The starting design is a 73-residue minibinder that lays its third strand alongside a strand of Thioesterase-3, with a loop and a helix covering the neighboring surface. All structures and binding outcomes here are computed predictions, not assay results.

Starting design: GVEVTYESKKFKVIVRAERDEEGGIETSVNIWNKPPPDAPGFPPYGSSRYRKFFARAIKTAERLIKEAAELLN

Target: MSSQIKVRGFHIDVYQHVNNGRYMEFLEEARWEFMDHTGFAEKIAALGLSMVVVNTNINYRRPAVIHDVLDLGIRVAKIGSKSAVFEQTVTRQKDGATEMVVDATVTFCVMDPVAEKAVPLEGEIRTILEQVAEEAGA

Predicted structure:
């Protein structure tokens, strides 16, 4: 699954590059678009559950500049026993080639907010995760 | 390369930075969410607690990225 952002002047810091914190915001927006597209948040809420982020790893490979068009990719890369992983990318086309700007992983659990504990990714929740991963082209 | 870490009761941020062969800096950021000691459980994604965590983690990461880059110079 992918979406696009065009770099504007308000994304740029004093060094004429996209500020590193902006990429974290772009990655979060892409996760919300994934949730909207797949209905994942609503599907787990129907079970009385919610998503929680445990870890974020972000690798800044190359800077982006004003007028760059950034492709934001997202997929469910792994579904473990207690956690799952989004793989997210920020790429651009330059001189006919795809350049990696950022790659990232976001590790999440599914939580029972009443018990305040993460649940094992089994049964219905695992079926939902597998379905949304397939819908988003994982 | 260099590694800079911030750790509190609420989150941990690890920043690694190194120069590539072209003189550019590649940076990685690793952020661990920790449950607060007086409020059990992680903040649900999209909650106000999550948004506060996210904002603080971003600011901390930005500070550590600058610190790591200065150490490489």
């Amino acid at each position: 699954m992918s979406s696009q952002i065009k770099v504007r002047g308000f994304h740029i810091d004093v060094y004429q590059h996209v500020n590193n914190g902006r990429y974290m915001e772009f990655l979060e927006e892409a996760r919300w678009e994934f949730m909207d597209h797949t209905g994942f948040a609503e599907k787990i809420a129907a079970l009385g559950l919610s998503m929680v982020v445990v870890n974020t790893n972000i690798n800044y490979r190359r800077p982006a500049v004003i007028h760059d068009v950034l492709d934001l990719g997202i997929r469910v890369a792994k579904i473990g026993s207690k956690s799952a992983v989004f793989e997210q990318t920020v790429t651009r086309q330059k001189d006919g080639a795809t350049e990696m700007v950022v790659d990232a992983t976001v590790t999440f659990c599914v939580m029972d907010p009443v018990a305040e504990k993460a649940v094992p990714l089994e049964g219905e929740i695992r079926t939902i995760l597998e379905q949304v991963a397939e819908e988003a082209g994982a | 390369g260099v590694e800079v870490t911030y750790e509190s009761k609420k989150f941990k941020v690890i920043v690694r930075a190194e120069r590539d062969e072209e003189g550019g800096i590649e940076t990685s950021v690793n952020i661990w969410n920790k449950p607060p000691p007086d409020a059990p459980g992680f903040p649900p994604y999209g909650s106000s607690r999550y948004r506060k965590f996210f904002a603080r983690a971003i600011k901390t990461a930005e500070r550590l990225i600058k610190e790591a880059a200065e150490l490489l110079n």

Binder T27, V29, I31 and N33 make backbone hydrogen bonds with target Y60, I58, T56 and V54. In the binder's loop, F42 rests on target V52 and V54, while Y45 hydrogen-bonds to target R31, pairs backbones with target M51 and nestles among target W32, M35, M51 and V53. The binder's helix sets F54, I58, E62 and I65 against target N20, G21, M24 and E28. Each step edits the working design, the best binder so far.

Step 1. Where do I to Y at position 25, N to R at 30, P to I at 44 and Y to R at 45 belong: stronger binder, weaker binder, or no change?

Prediction: A much weaker binder. Binder R45 keeps none of the tyrosine's contacts, the pose shifts, and binder F42 leaves target V54. A charged side chain probably suits this largely hydrophobic patch poorly. Binder R30 trades target N55 for N57.

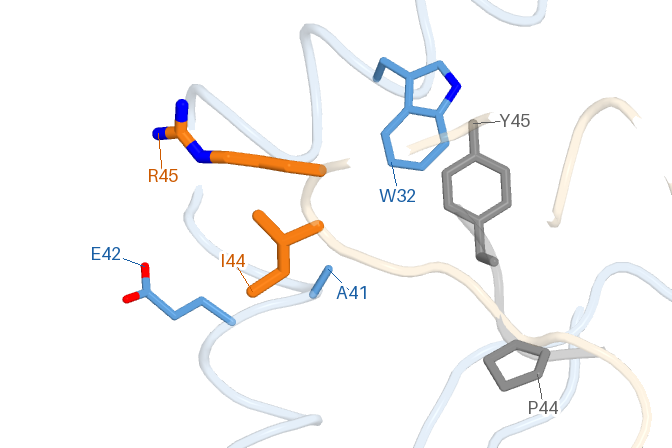
Y to R at 45 and P to I at 44 near target W32, A41 and E42, with the old binder overlaid on the new pose (old side chains gray, new orange, target blue). Only one of the repeated predictions is pictured each time, with dashes for its possible hydrogen bonds; the discussion ignores those that don't recur across predictions.

Step 2. Would N to H at position 30, P to L at 43, Y to K at 45 and Y to D at 50 be a gain or a loss for binding?

Prediction: A large loss. Binder K45 forms a salt bridge with target D36 but gives up the tyrosine's packing and backbone bond. Binder D50 also puts negative charge near target E28, which may add repulsion.

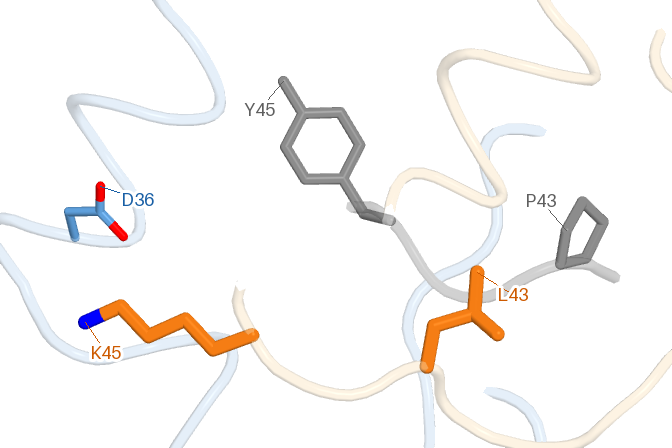
Y to K at 45 and P to L at 43, with target D36.

Step 3. Are Y to S at position 45, F to S at 54 and A to G at 61 neutral for binding?

Prediction: No, they are detrimental. All three side chains shrink, and none keeps a steady contact. The likely cost is packing lost around target W32 and M51 and over target M24.

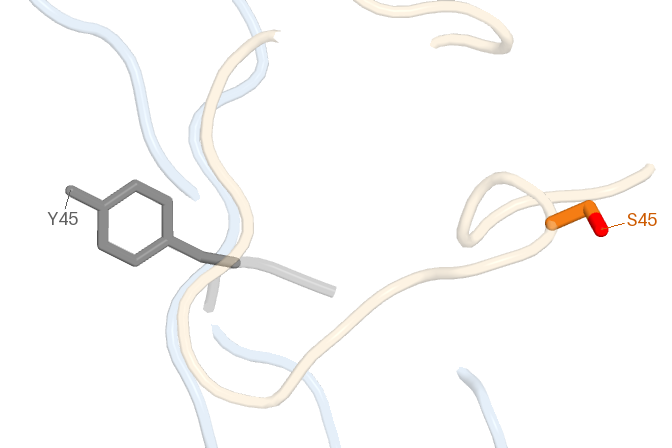
Y to S at 45, with no target residue near enough to draw.

Step 4. Would the design bind better or worse after I to M at position 25, G to A at 46 and I to V at 58?

Prediction: Far worse, apparently. Binder V58 still meets target G21 and M24, and binder A46 now leans on target W32. Yet binder Y45 loses its backbone bond to target M51, and the loop releases target V54 and E116. Glycine may allow a loop shape that alanine resists.

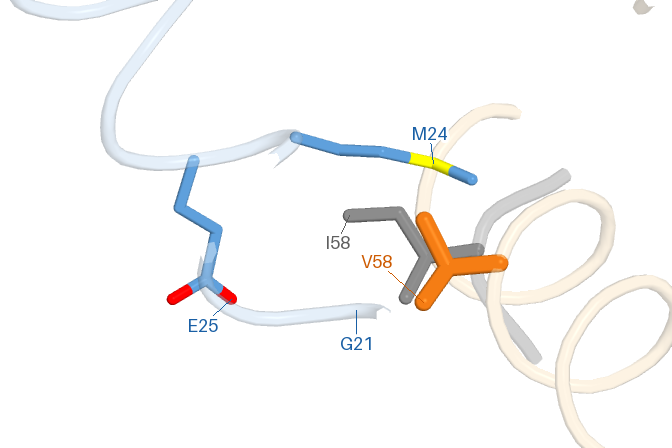
I to V at 58 beside target G21, M24 and E25.

Step 5. Do S to D at position 28, G to S at 41, F to V at 42 and A to S at 61 give a stronger binder, a weaker one, or no change?

Prediction: Essentially no change. Binder V42 keeps target V52 but loses V54, while binder D28 gains a hydrogen bond to target N57. These may offset each other.

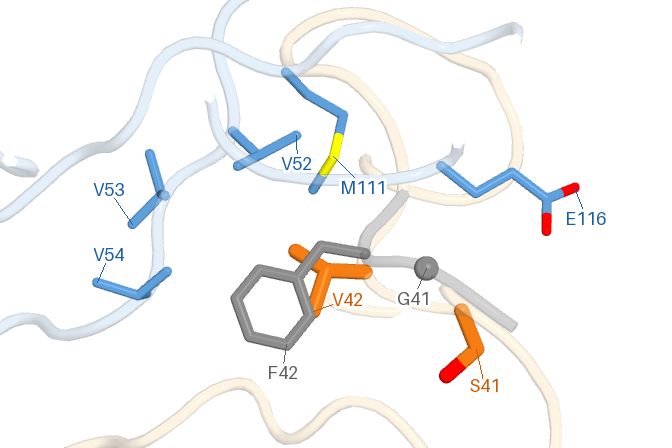
F to V at 42 and G to S at 41 near target V52, V54 and M111.

Step 6. Is it a gain or a loss to change I to M at position 31, P to V at 43, Y to D at 45 and I to K at 65?

Prediction: A large loss. Binder D45 retains the backbone bond and forms a salt bridge with target R31, but sits near the like charge of target E28. The binder's helix also loosens at target N20, G21 and E28. Either change could outweigh the added packing of binder M31 on target M24 and T56.

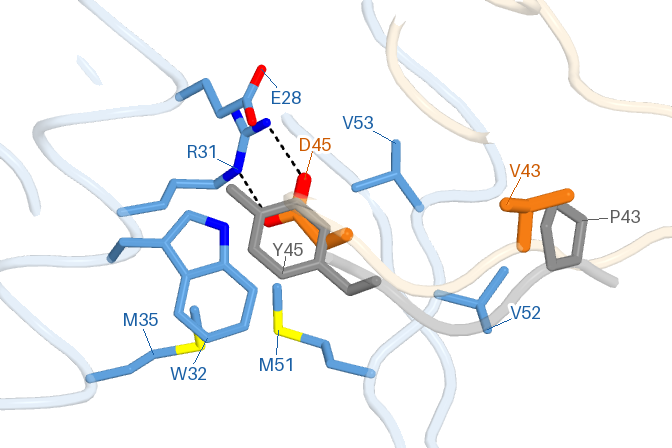
Y to D at 45 and P to V at 43 near target E28, R31 and W32.

Step 7. Is binding indifferent to V to M at position 13, P to E at 37 and Y to V at 45?

Prediction: No, it benefits. Binder V45 gives up the hydrogen bond to target R31 but keeps packing against target W32 and M51, along with the backbone bond, so a compact hydrophobic residue seems sufficient. Binder F54 and I58 now reach target E25. Binder M13 and E37 make no steady contact, though they could act indirectly. All three edits enter the working design.

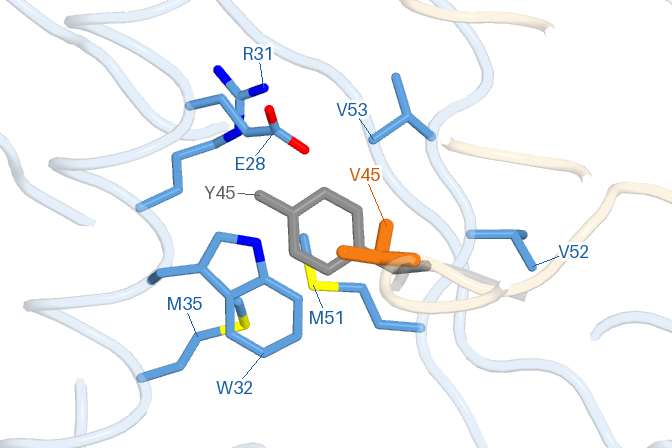
Y to V at 45 among target R31, W32 and M51.

Step 8. Is binding better or worse with E to Q at position 26, P to H at 40, P to Y at 44 and Y to F at 50?

Prediction: Far worse. Neutral Q26 on the binder cannot keep glutamate's salt bridge to target R61. The pose shifts, and binder V45 loses target W32 and its backbone bond to target M51. Replacing two prolines may unsettle the loop.

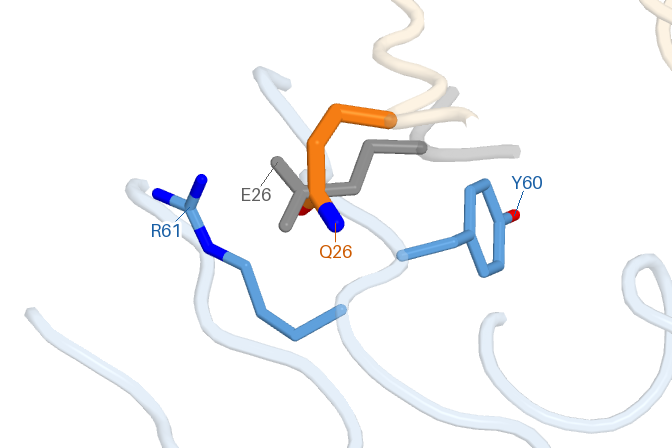
E to Q at 26 beside target Y60 and R61.

Step 9. Which bin fits T to I at position 27, S to T at 28, F to Y at 42 and P to A at 44: stronger, weaker, or no change?

Prediction: No real change. Binder I27 keeps the backbone pairing with target Y60, which does not use the side chain. Binder T28 adds a hydrogen bond to target N59, while the loop packs less on target S50 and V52.

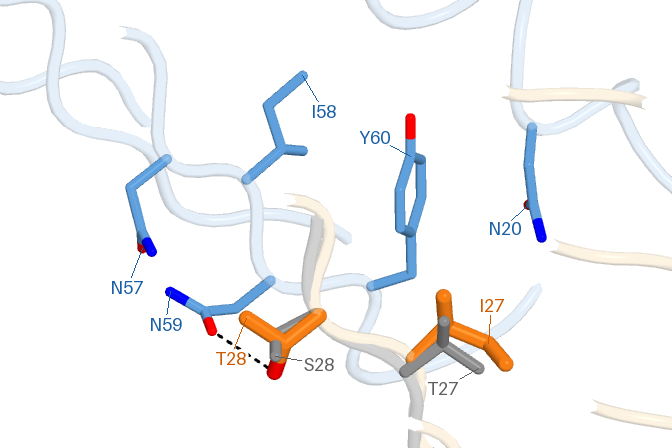
T to I at 27 and S to T at 28 near target N59 and Y60.

Step 10. Would binding gain or lose from T to I at position 27, F to L at 54 and A to Q at 57?

Prediction: Neither one. Binder L54 keeps target E28 but lets go of M24 and E25. Binder V45 exchanges target W32 for M35, and binder I65 picks up target Y60, perhaps compensating.

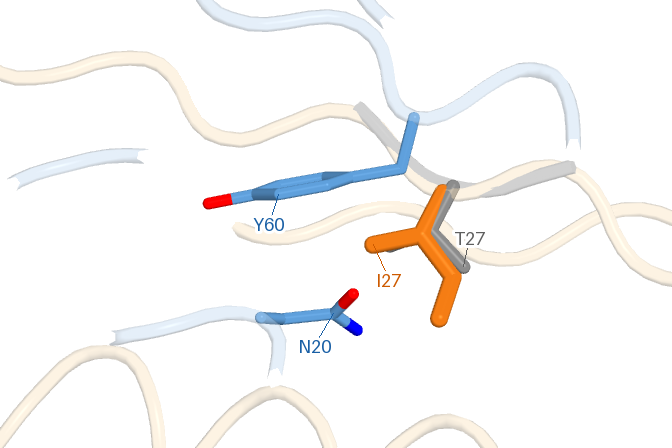
T to I at 27 with target N20 and Y60.

Step 11. Do E to N at position 26, V to L at 45, F to L at 54 and I to F at 58 amount to a neutral change?

Prediction: No, a detrimental one. Binder L45 packs on target W32, M35 and M51 but lacks the backbone bond, suggesting that hydrophobic contact alone is not enough. The salt bridge to target R61 also goes, and binder L54 covers less surface, while binder F58 reaches nothing new.

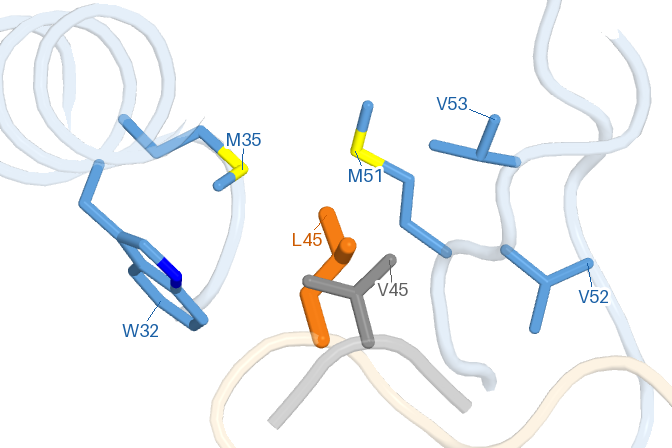
V to L at 45 among target W32, M35 and M51.

Step 12. Would the binder bind better or worse after E to Q at position 26, N to Y at 30, A to L at 57 and E to T at 62?

Prediction: Neither, it should be similar. Binder Q26 replaces the salt bridge with a hydrogen bond to the backbone of target R61, so the charge appears dispensable. Binder Y30 loses the bond to target N55 but still lies against N57.

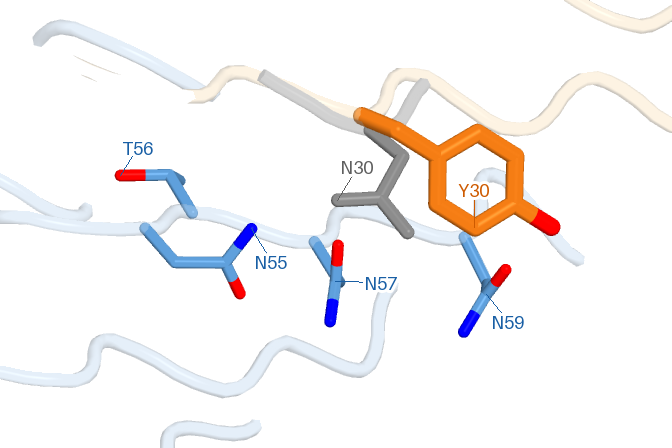
N to Y at 30 near target N55 and N57.

Step 13. How would you sort P to L at position 44, V to Y at 45 and E to D at 62: stronger, weaker, or unchanged?

Prediction: About unchanged. Binder Y45 regains its hydrogen bond to target R31, binder L44 reaches target M111, and binder D62 bonds to the backbone of target G21. The contacts do not explain why these additions bring no advantage.

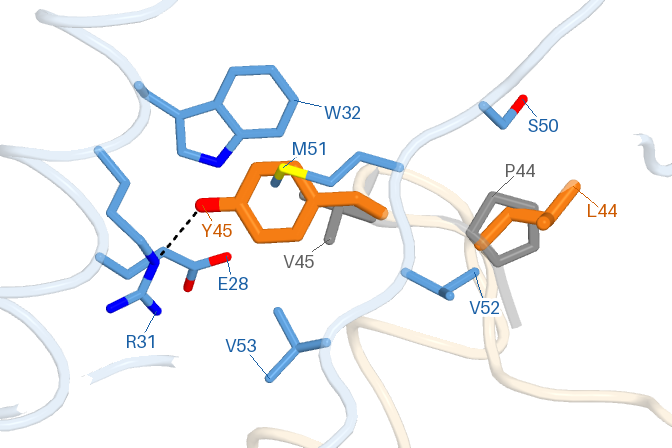
V to Y at 45 and P to L at 44 near target R31, W32 and S50.

Step 14. Are P to L at position 35, F to W at 42, P to V at 44 and E to N at 62 a gain or a loss?

Prediction: A gain. Binder L35 and V44 now close around target V52. The larger W42 of the binder keeps that contact too, leaving target V54 for M111 and A118. Where glutamate only rested on target G21, binder N62 hydrogen-bonds to that residue's backbone and to target N19. Both hydrophobic burial and polar pairing may help, and all four edits join the working design.

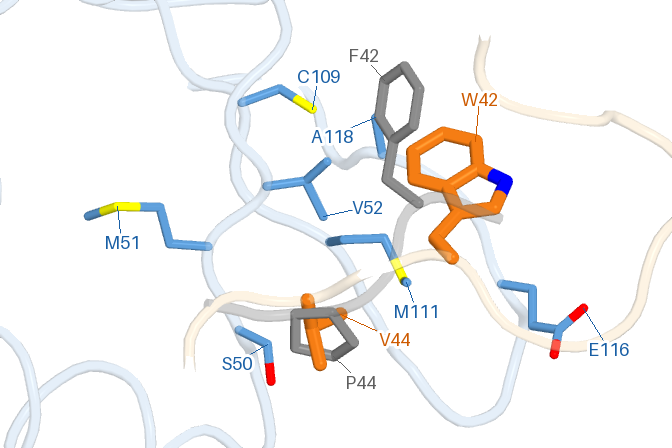
F to W at 42 and P to V at 44 near target S50, V52, M111 and A118.

Step 15. Are R to K at position 16, T to I at 27, W to T at 32 and F to L at 54 neutral as far as binding goes?

Prediction: Yes, roughly neutral. Binder T32 swaps packing on target N55 for a hydrogen bond. Binder L54 loses target M24 and E25, but binder I31 reaches target M24, possibly filling in.

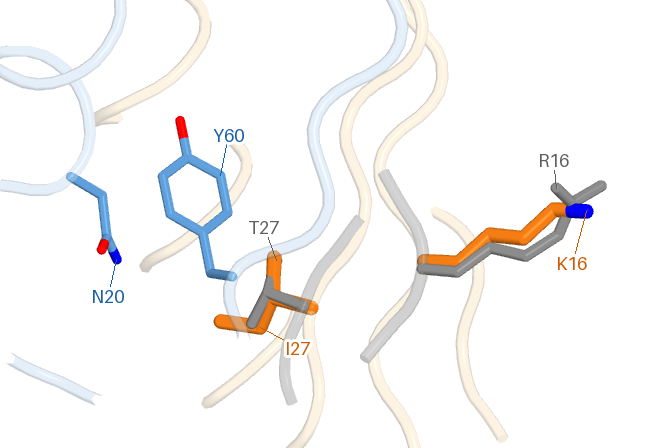
T to I at 27 and R to K at 16, with target N20 and Y60.

Step 16. Does the design bind better or worse after W to Y at position 42, V to S at 44 and R to W at 51?

Prediction: Worse, apparently. The pose shifts, with binder Y42 taking over the backbone bond to target M51 from binder V45. Binder positions 35, 42 and 44 all stop packing on target V52, and binder W51 lacks arginine's salt bridge to target E28. Both losses plausibly contribute.

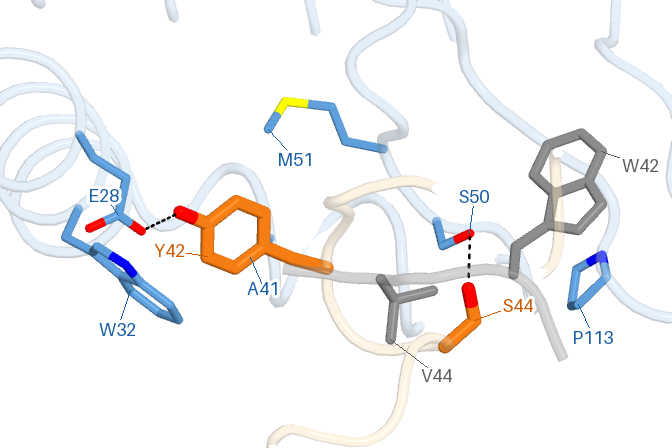
W to Y at 42 and V to S at 44 near target E28, W32 and M51.

Step 17. Stronger binder, weaker binder, or no change: what follows N to H at position 30, N to Q at 33, V to A at 45 and A to D at 57?

Prediction: A much weaker binder. No reliable placement on the target emerges, so contacts cannot explain the result. Disturbing binder N33, previously bonded to target V53 and V54, and shrinking binder V45 are possible causes.

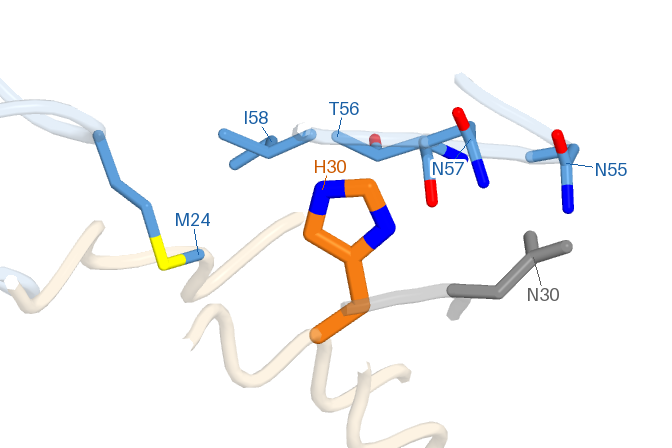
N to H at 30, overlaid on the earlier pose near target N55 and N57.

Step 18. Would E to Q at position 26, T to S at 27 and F to L at 54 be a gain or a loss?

Prediction: Neither one. Binder S27 keeps its backbone bond to target Y60, and binder L54 still covers target M24 and E28. The salt bridges to target R61 and E28 both disappear, suggesting that neither is essential.

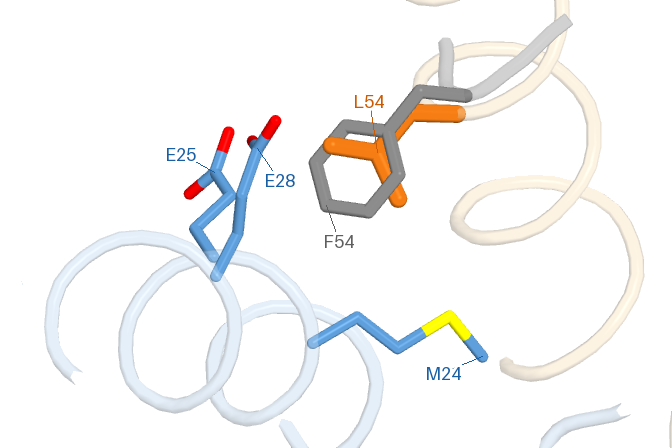
F to L at 54 beside target M24, E25 and E28.

The best design overall comes from step 14 and is predicted to bind better than the start. It carries M13, L35, E37, W42, V44, V45 and N62.

Final design: GVEVTYESKKFKMIVRAERDEEGGIETSVNIWNKLPEDAPGWPVVGSSRYRKFFARAIKTANRLIKEAAELLN

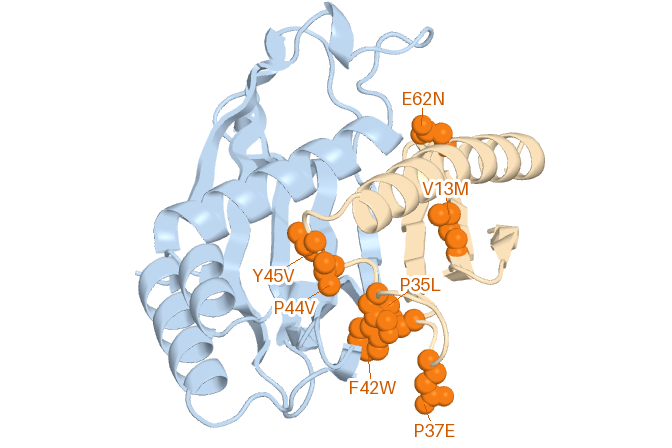
The final complex, with the target pale blue, the binder pale orange and side chains that differ from the start as orange spheres.

The predictions favor a binder strand whose positions 27, 29, 31 and 33 pair with the target backbone from Y60 to V54. Side chains at binder positions 26, 27, 28, 30 and 32 can vary. On the binder's helix, the predictions favor hydrophobic residues at 54, 58 and 65, with leucine tolerated at 54, and the best design has a hydrogen-bonding asparagine at 62.

In the binder's loop, they favor valine or tyrosine at 45, sitting by target W32 and paired with the backbone of target M51. Hydrophobic residues at 35, 42 and 44 cover target V52, with tryptophan at 42 extending to target M111 and A118.

Because the edits come in groups, single-position lessons remain inferences. The predictions argue against charged or very small residues at binder position 45, against replacing binder G46, and against loop edits that break the backbone bond between binder position 45 and target M51.